Mutating a nanobody against a nuclear transport factor 2 family protein

The target is a nuclear transport factor 2 family protein from Lactobacillaceae, possibly just one domain of it.

Target sequence: MSLEELENKQAISEVISKFSALELDVDKQSELFTPDTHIEIFMDGNKVLEANGRQEMKEKFGTLTAEKSYHMNGQQVITLESAEKAIDLHYCKATLIAKDKEGNTTITTNYIRYTDTLVKQEGKWLISNRHQEFVITDTRPFNA

Starting nanobody, numbered sequentially like the target: EVQLVESGGGLVQAGGSLRLSCVASGISFDDNPLAWYRQPPGNERDWVATIFGDSTYYADSVKGRFTVSRDNAKNTLYLQMNSLEPEDTATYYCWDLHNRIWGQGTLVTVSS

Structure prediction before any mutation:
Amino acid sequence: MSLEELENKQAISEVISKFSALELDVDKQSELFTPDTHIEIFMDGNKVLEANGRQEMKEKFGTLTAEKSYHMNGQQVITLESAEKAIDLHYCKATLIAKDKEGNTTITTNYIRYTDTLVKQEGKWLISNRHQEFVITDTRPFNA
Amino acid sequence: EVQLVESGGGLVQAGGSLRLSCVASGISFDDNPLAWYRQPPGNERDWVATIFGDSTYYADSVKGRFTVSRDNAKNTLYLQMNSLEPEDTATYYCWDLHNRIWGQGTLVTVSS
Repeated sequence: MSLEELENKQAISEVISKFSALELDVDKQSELFTPDTHIEIFMDGNKVLEANGRQEMKEKFGTLTAEKSYHMNGQQVITLESAEKAIDLHYCKATLIAKDKEGNTTITTNYIRYTDTLVKQEGKWLISNRHQEFVITDTRPFNA
Repeated sequence: EVQLVESGGGLVQAGGSLRLSCVASGISFDDNPLAWYRQPPGNERDWVATIFGDSTYYADSVKGRFTVSRDNAKNTLYLQMNSLEPEDTATYYCWDLHNRIWGQGTLVTVSS
């Protein structure tokens, strides 16, 4: 693996980590995507949401009401298809604390698999396509 | 017995409106994520709309014309379809993402 390949993989890994670190700030998260990005979300094998472009991403994902969020990235496999195109497969354990309609506090843990296509534009790696699958979702009462 | 039953389909002229209902029995919808899909004749099933908590999401082809809503007291999911076009002709299905069950579908035919 060349130094250039190592630097590209490190930069991609940092984009993925920044996305999770910016959770609940969709405006800043959207800057990690190409302007014409395409995002699809799946649950139990069925598409439940899609967004085309940063504006739809912000509109569709910007109304999260969680009190707390913790996103822990897990396994990551990066394949460089060229100096300017990559595929990133990674998992994330996403935990949210929120209130239900009755005012009870819940904890939701999502086990998510992401398949991202990234492209390098003006020296920056950006997500151009995202397949996001909620593999397991578990919601329970939370008594802190 | 757990089941979802769609109703409200039928024949309507272009520009018209229909309201579809999906009633659950044997379970409660609560705040479960719920969705509508449609299968046009001879084509694959397409996503139409999702309701998740207080948020609603729509496929581009129906945005501004269709409205998804729920009435938890009646254990019912709704799809209000306005400004119908012949391309909206399909069998419409509801789906409960949490309980992983589908309804049997209701046919909507839009004539020109």

Every structure and every effect on binding here is a computational prediction, not a measurement.

The first mutant carries Asp54→Leu in CDR2, which is predicted to destabilize the complex. The binder's Asp54 has no steady contact with the target, and with leucine there the nanobody no longer settles into a reliable pose. The contacts don't explain this, though a greasy side chain may sit poorly on an exposed loop. The starting sequence remains the working design.

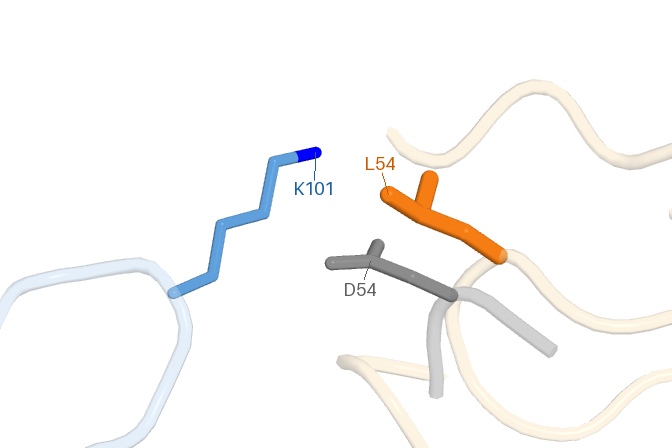
Asp54→Leu with target Lys101; in the close-ups the old side chain is gray, the new one orange and the target's residues blue. The close-ups each come from a single predicted structure, whose polar contacts are dashed; the text follows the consensus of the predictions, so the two can differ.

Next is Ser55→Pro, also in CDR2, which makes the binder stick more tightly in the prediction. Serine hydrogen-bonds to Thr63 on a target helix, whereas proline only grazes it. The gains appear elsewhere: the binder's Phe52 now rests against target Met43 and Val48, and its Asp60 hydrogen-bonds to target Asn52. Proline restricts the backbone, so it may hold the loop in a shape that presents Phe52 better, outweighing the lost hydrogen bond. This becomes the working design.

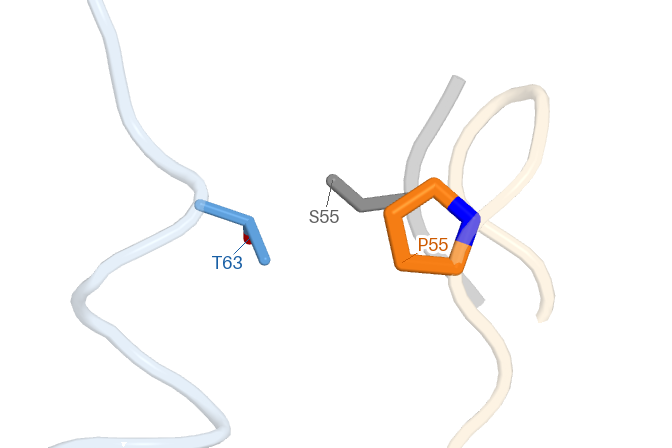
Ser55→Pro with target Thr63.

Once Phe52→Tyr is made in CDR2, the predicted interaction is badly undermined. Phenylalanine lies against Met43 and Val48, two nonpolar residues on the target's strands, and the tyrosine version has no convincing bound arrangement. The only difference is a hydroxyl at the tip of the ring. My reading is that it would be buried without a hydrogen-bonding partner, or would meet the surface at an awkward spot. Phe52 stays.

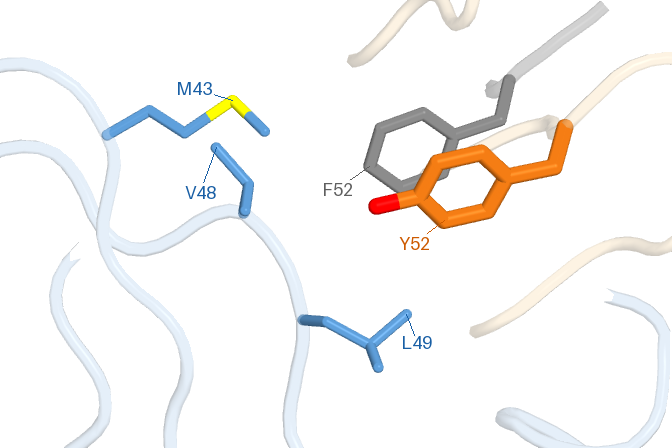
Phe52→Tyr with target Met43, Val48 and Leu49.

Pro55→Lys/Trp95→Gln, pairing a CDR2 change with one in CDR3, is computed to destabilize the complex severely. In the working design, Pro55 brushes target Thr63 and Trp95 leans on target Asp44 and Asn46. The mutant cannot be placed with confidence. Lysine gives up the backbone restraint, and glutamine replaces a broad nonpolar face with a flexible polar chain. Either could be responsible, and neither is kept.

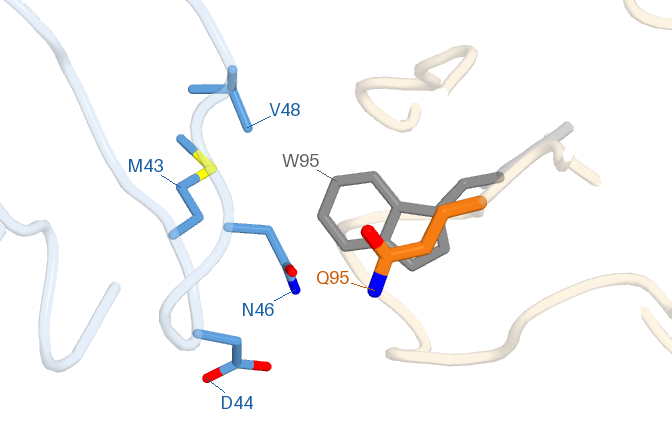
Trp95→Gln with target Met43, Asp44, Asn46 and Val48.

Put simply, Asp31→Ile/Phe52→Tyr makes the modelled binder stick far less tightly. Asp31, in CDR1, sits against Lys101 on a target loop, a natural partner for an acid, and isoleucine offers no matching charge. Phe52 again gives up its place on target Met43 and Val48, and no dependable pose emerges. Since tyrosine does that much on its own, we learn little about Ile31 except that it is no rescue. The working design is unchanged.

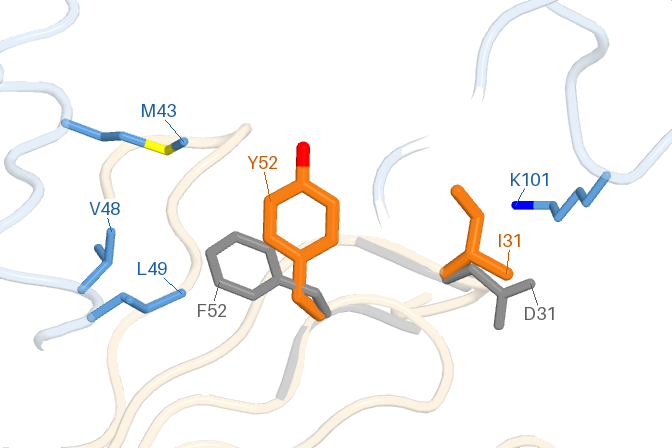
Asp31→Ile/Phe52→Tyr laid onto the earlier design's pose, with target Met43, Val48, Leu49 and Lys101.

With Tyr57→Gly/Trp95→Ala, the interaction is predicted to be greatly weakened. Tyr57, in CDR2, lies across target Leu49 and Lys60 and hydrogen-bonds to the backbone of that lysine, while Trp95 covers target Asp44 and Asn46. Removing both ring systems leaves the docking uncertain. A lot of contact surface disappears at once, and glycine may also loosen the backbone, but the blame can't be divided. Both mutations are dropped.

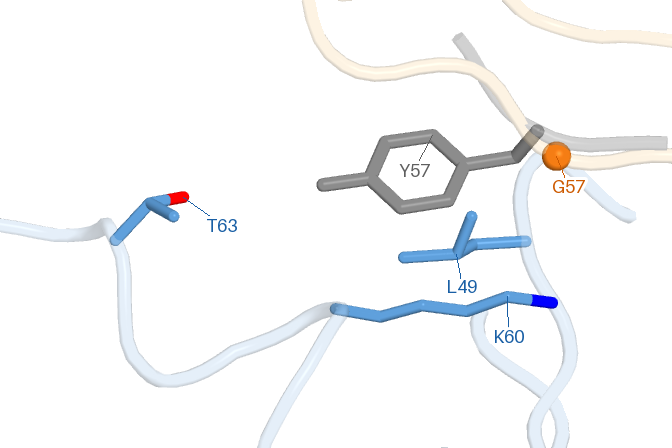
Tyr57→Gly with target Leu49, Lys60 and Thr63.

Phe52→Tyr/Ala59→Leu, both in CDR2, strongly destabilizes the computed complex. The binder's Ala59 makes only glancing contact with target Glu50, so leucine would put nonpolar bulk beside an acid. As with the other Tyr52 mutants, there is no trustworthy pose in which to look for the Met43 and Val48 contacts on the target. The tyrosine is enough to account for this, leaving Leu59 unjudged, and the pair is set aside.

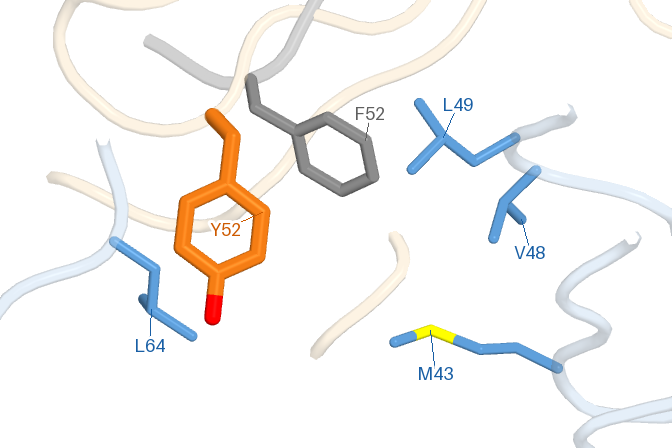
Phe52→Tyr with target Met43, Val48, Leu49 and Leu64.

Leu97→Phe, in CDR3, is expected to make the binder stick less tightly. Leucine touches target Met43, and phenylalanine extends that to Asn46 and Val48. However, the binder's Trp95 loses contact with target Asp44, and its framework Lys63 loses a salt bridge to target Glu56. The ring seems to make room by shifting the nanobody, a reminder that extra contacts at one position can be paid for at others. Leu97 stays.

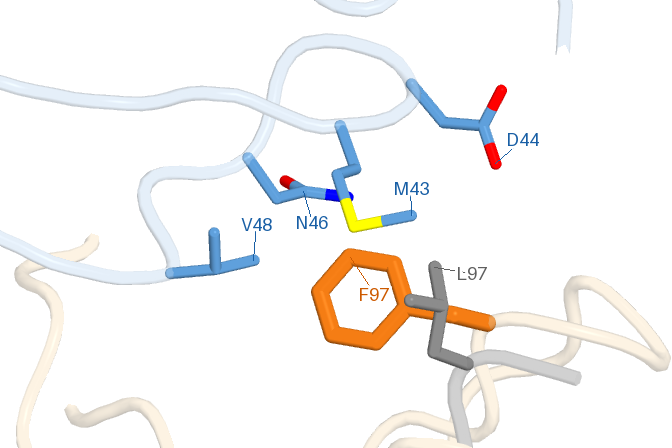
Leu97→Phe with target Met43, Asp44, Asn46 and Val48.

After Thr50→Ile/Tyr57→Glu, both in CDR2, the predicted interaction is much weaker. The binder's Thr50 nestles against target Val48 and hydrogen-bonds to its backbone, and isoleucine has no hydroxyl to offer. Glutamate replaces the ring lying on target Leu49 and Lys60 with a charge, which might suit the lysine but hardly the leucine. No well-defined complex comes out. Both changes are plausible culprits, and neither goes forward.

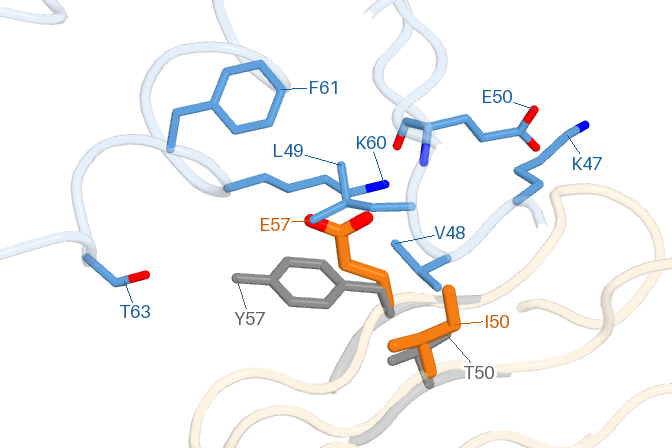
Thr50→Ile/Tyr57→Glu laid onto the earlier design's pose, with target residues including Val48, Leu49 and Lys60.

Tyr57→Phe/Trp95→Leu is predicted to stabilize the complex by a large margin. Phe57 gives up the hydrogen bond to the backbone of target Lys60, but keeps its contacts with Leu49 and Lys60 and adds Leu64. Leu95 stays against target Asn46 while letting go of Asp44. Elsewhere, the binder's Asp31 gains a hydrogen bond to the backbone of target Lys101 and Pro55 settles onto target Thr63, although the salt bridge from binder Lys63 to target Glu56 is lost.

A plain phenyl ring may fit better between the two target leucines, and a smaller residue at 95 may let the surfaces close up. The mutations arrive together, so neither can claim the credit alone. Both join Pro55 in the working design.

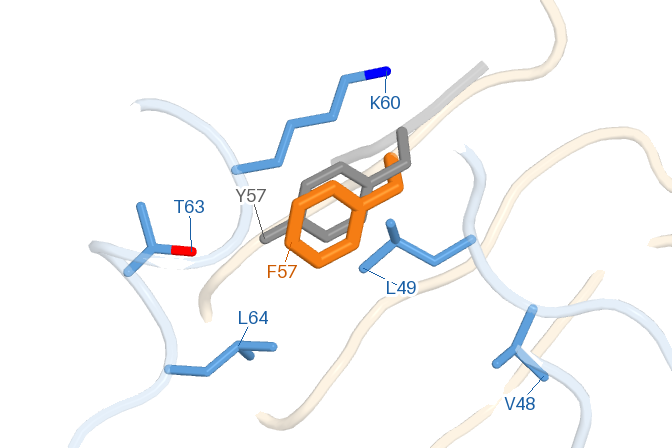
Tyr57→Phe with target Val48, Leu49, Lys60, Thr63 and Leu64.

In the model, Phe52→Trp/Arg100→Lys makes the binder stick more tightly. Where Phe52 touches target Met43 and Val48, tryptophan leaves Val48 and spreads over Ile41, Met43, Leu49, Leu64 and Phe134, an entirely hydrophobic patch. In CDR3, Lys100 keeps the contact and salt bridge that arginine makes with target Asp44. The contacts point toward the tryptophan, though no mutant tests it alone. That a bigger ring fits here also suggests tyrosine's trouble lies in its hydroxyl more than its overall size. Both mutations are carried forward.

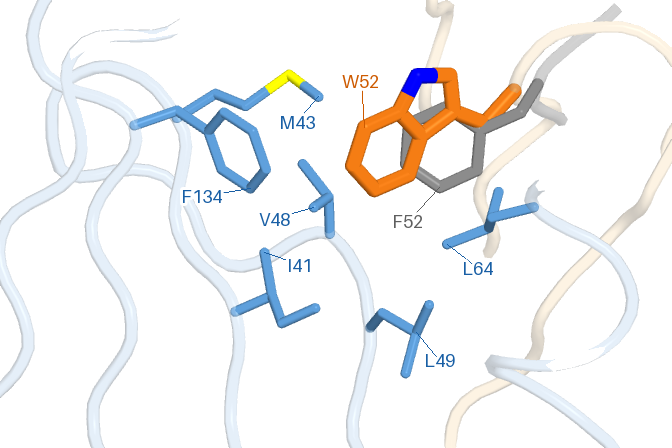
Phe52→Trp with target Ile41, Met43, Val48, Leu49, Leu64 and Phe134.

Once Leu97→Ala is made, the computed interaction is undermined. In the current working design the leucine reaches both Met43 and Val48 on the target, while alanine reaches only Met43. The binder's framework Tyr37 also comes away from target Asn46, and a new contact between binder His98 and target Thr137 does not make up the difference. Alanine probably leaves this nonpolar spot underfilled, so leucine is retained.

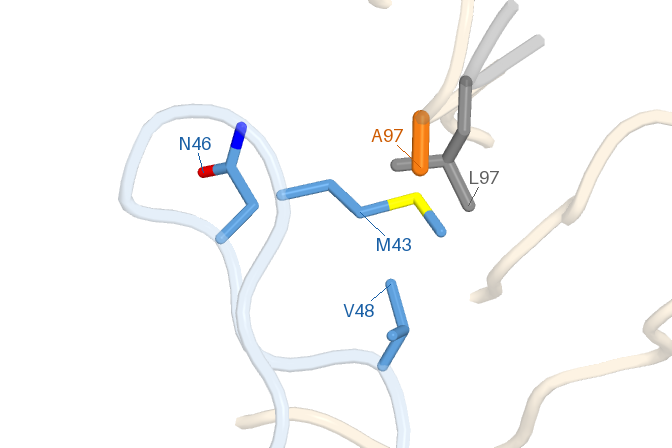
Leu97→Ala with target Met43, Asn46 and Val48.

Leu97→Ile destabilizes the predicted complex. Isoleucine touches the same target residues, Met43 and Val48, and the one visible loss is the hydrogen bond from binder Asp31 to the backbone of target Lys101. The two side chains have the same size, but isoleucine branches closer to the backbone, which may nudge CDR3 and its neighbors. The local contacts alone don't account for the result. The working design keeps Leu97.

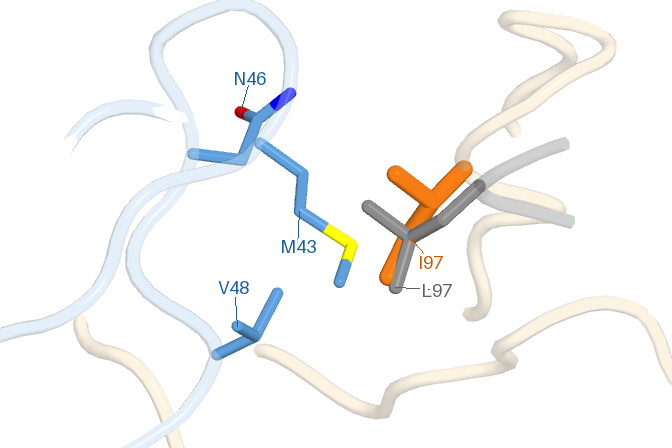
Leu97→Ile with target Met43, Asn46 and Val48.

Put simply, Asp54→Glu leaves the binder predicted to stick about as well as before. The aspartate now just skims target Lys101, and glutamate makes no persistent contact. Taken with the earlier leucine mutant, this suggests that position 54 prefers a polar or acidic residue without needing a particular partner. With nothing gained, Asp54 stays.

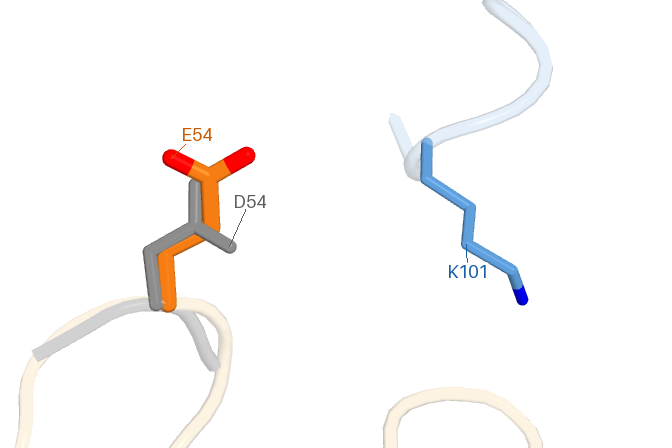
Asp54→Glu with target Lys101.

With Thr50→Val/Pro55→Ser, the modelled interaction is sharply weakened, and the nanobody's position on the target becomes unreliable. Valine has nearly the shape of threonine but lacks the hydroxyl for hydrogen bonding to the backbone of target Val48. Serine undoes the proline that rests on target Thr63 and may stiffen CDR2. The starting design docks with Ser55, which casts some suspicion on the valine, but the surrounding residues have changed since then. Neither mutation is adopted.

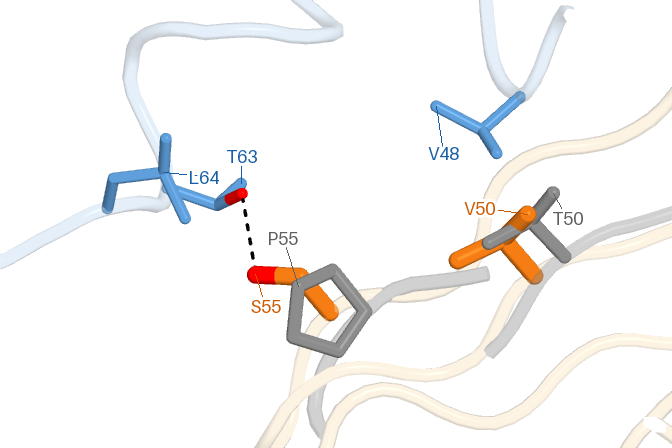
Thr50→Val/Pro55→Ser with target Val48, Thr63 and Leu64.

Leu97→Met is computed to destabilize the complex greatly. Methionine still touches target Met43 and Val48, but the binder's Thr50 no longer sits snugly against Val48, and its Leu95 parts from target Asn46. A longer, more flexible chain may disturb these neighbors, though the contacts only partly explain so large a drop. With phenylalanine, alanine and isoleucine also faring worse, the site appears to want leucine's particular shape, and it keeps it.

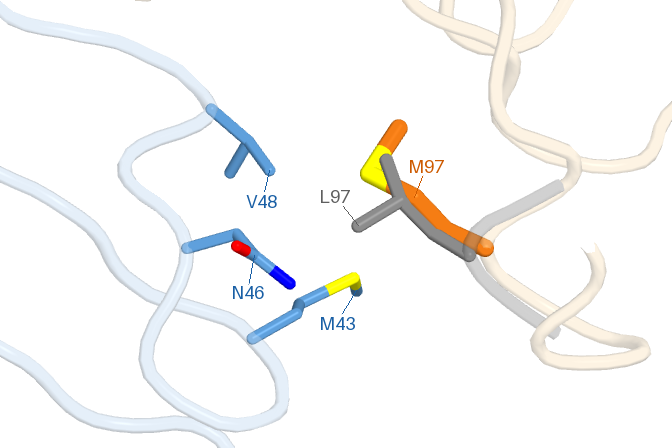
Leu97→Met with target Met43, Asn46 and Val48.

Phe57→Leu is predicted to make the binder stick far less tightly. Phenylalanine spans target Leu49, Lys60 and Leu64, and with leucine no credible pose is found. Being hydrophobic is apparently not enough here, and a broad, flat ring may be needed to bridge the target's strand and helix. Phe57 stays.

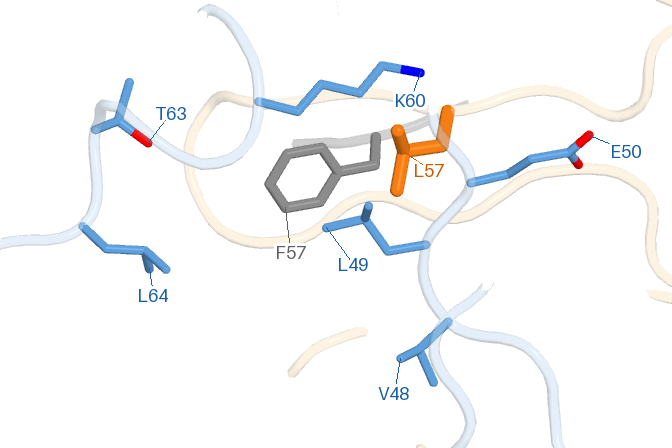
Phe57→Leu with target Val48, Leu49, Glu50, Lys60, Thr63 and Leu64.

The best design overall carries Phe52→Trp/Ser55→Pro/Tyr57→Phe/Trp95→Leu/Arg100→Lys. It is predicted to bind far better than the starting nanobody, with a confidently modelled interface.

Its sequence: EVQLVESGGGLVQAGGSLRLSCVASGISFDDNPLAWYRQPPGNERDWVATIWGDPTFYADSVKGRFTVSRDNAKNTLYLQMNSLEPEDTATYYCLDLHNKIWGQGTLVTVSS

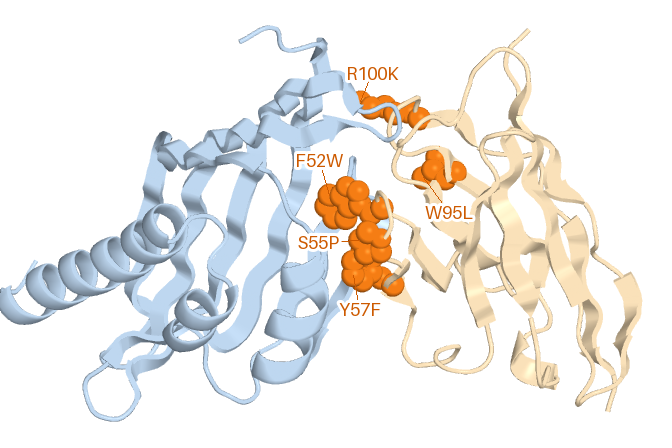
The whole final complex, with the target pale blue, the binder pale orange and the side chains that differ from the start as orange spheres.

What the predictions favor for this target is close coverage of its hydrophobic patch. The binder does best with tryptophan at 52, over target Ile41, Met43, Leu49, Leu64 and Phe134, and phenylalanine at 57, across target Leu49, Lys60 and Leu64. They also favor proline at 55 beside target Thr63, and leucine specifically at 97 against target Met43 and Val48. Leucine at 95, next to target Asn46, belongs to the best combination, though it is never tested alone.

Around that core, the favored design keeps binder Thr50 and Tyr37 hydrogen-bonded to the backbone of target Val48 and Lys47, respectively. Framework Trp47 lies along the target strand from Lys47 to Glu50, and Trp102 meets target Asn46. At the edges, an acid at binder position 31 pairs with target Lys101, and a base at binder position 100 pairs with target Asp44.

On the binder, the predictions argue against tyrosine at 52, leucine at 54 or 57, and any of the tested replacements for Leu97. Losing the Thr50 hydroxyl, replacing Pro55, or putting glutamine or alanine at 95 also looks risky, although that evidence comes from double mutants.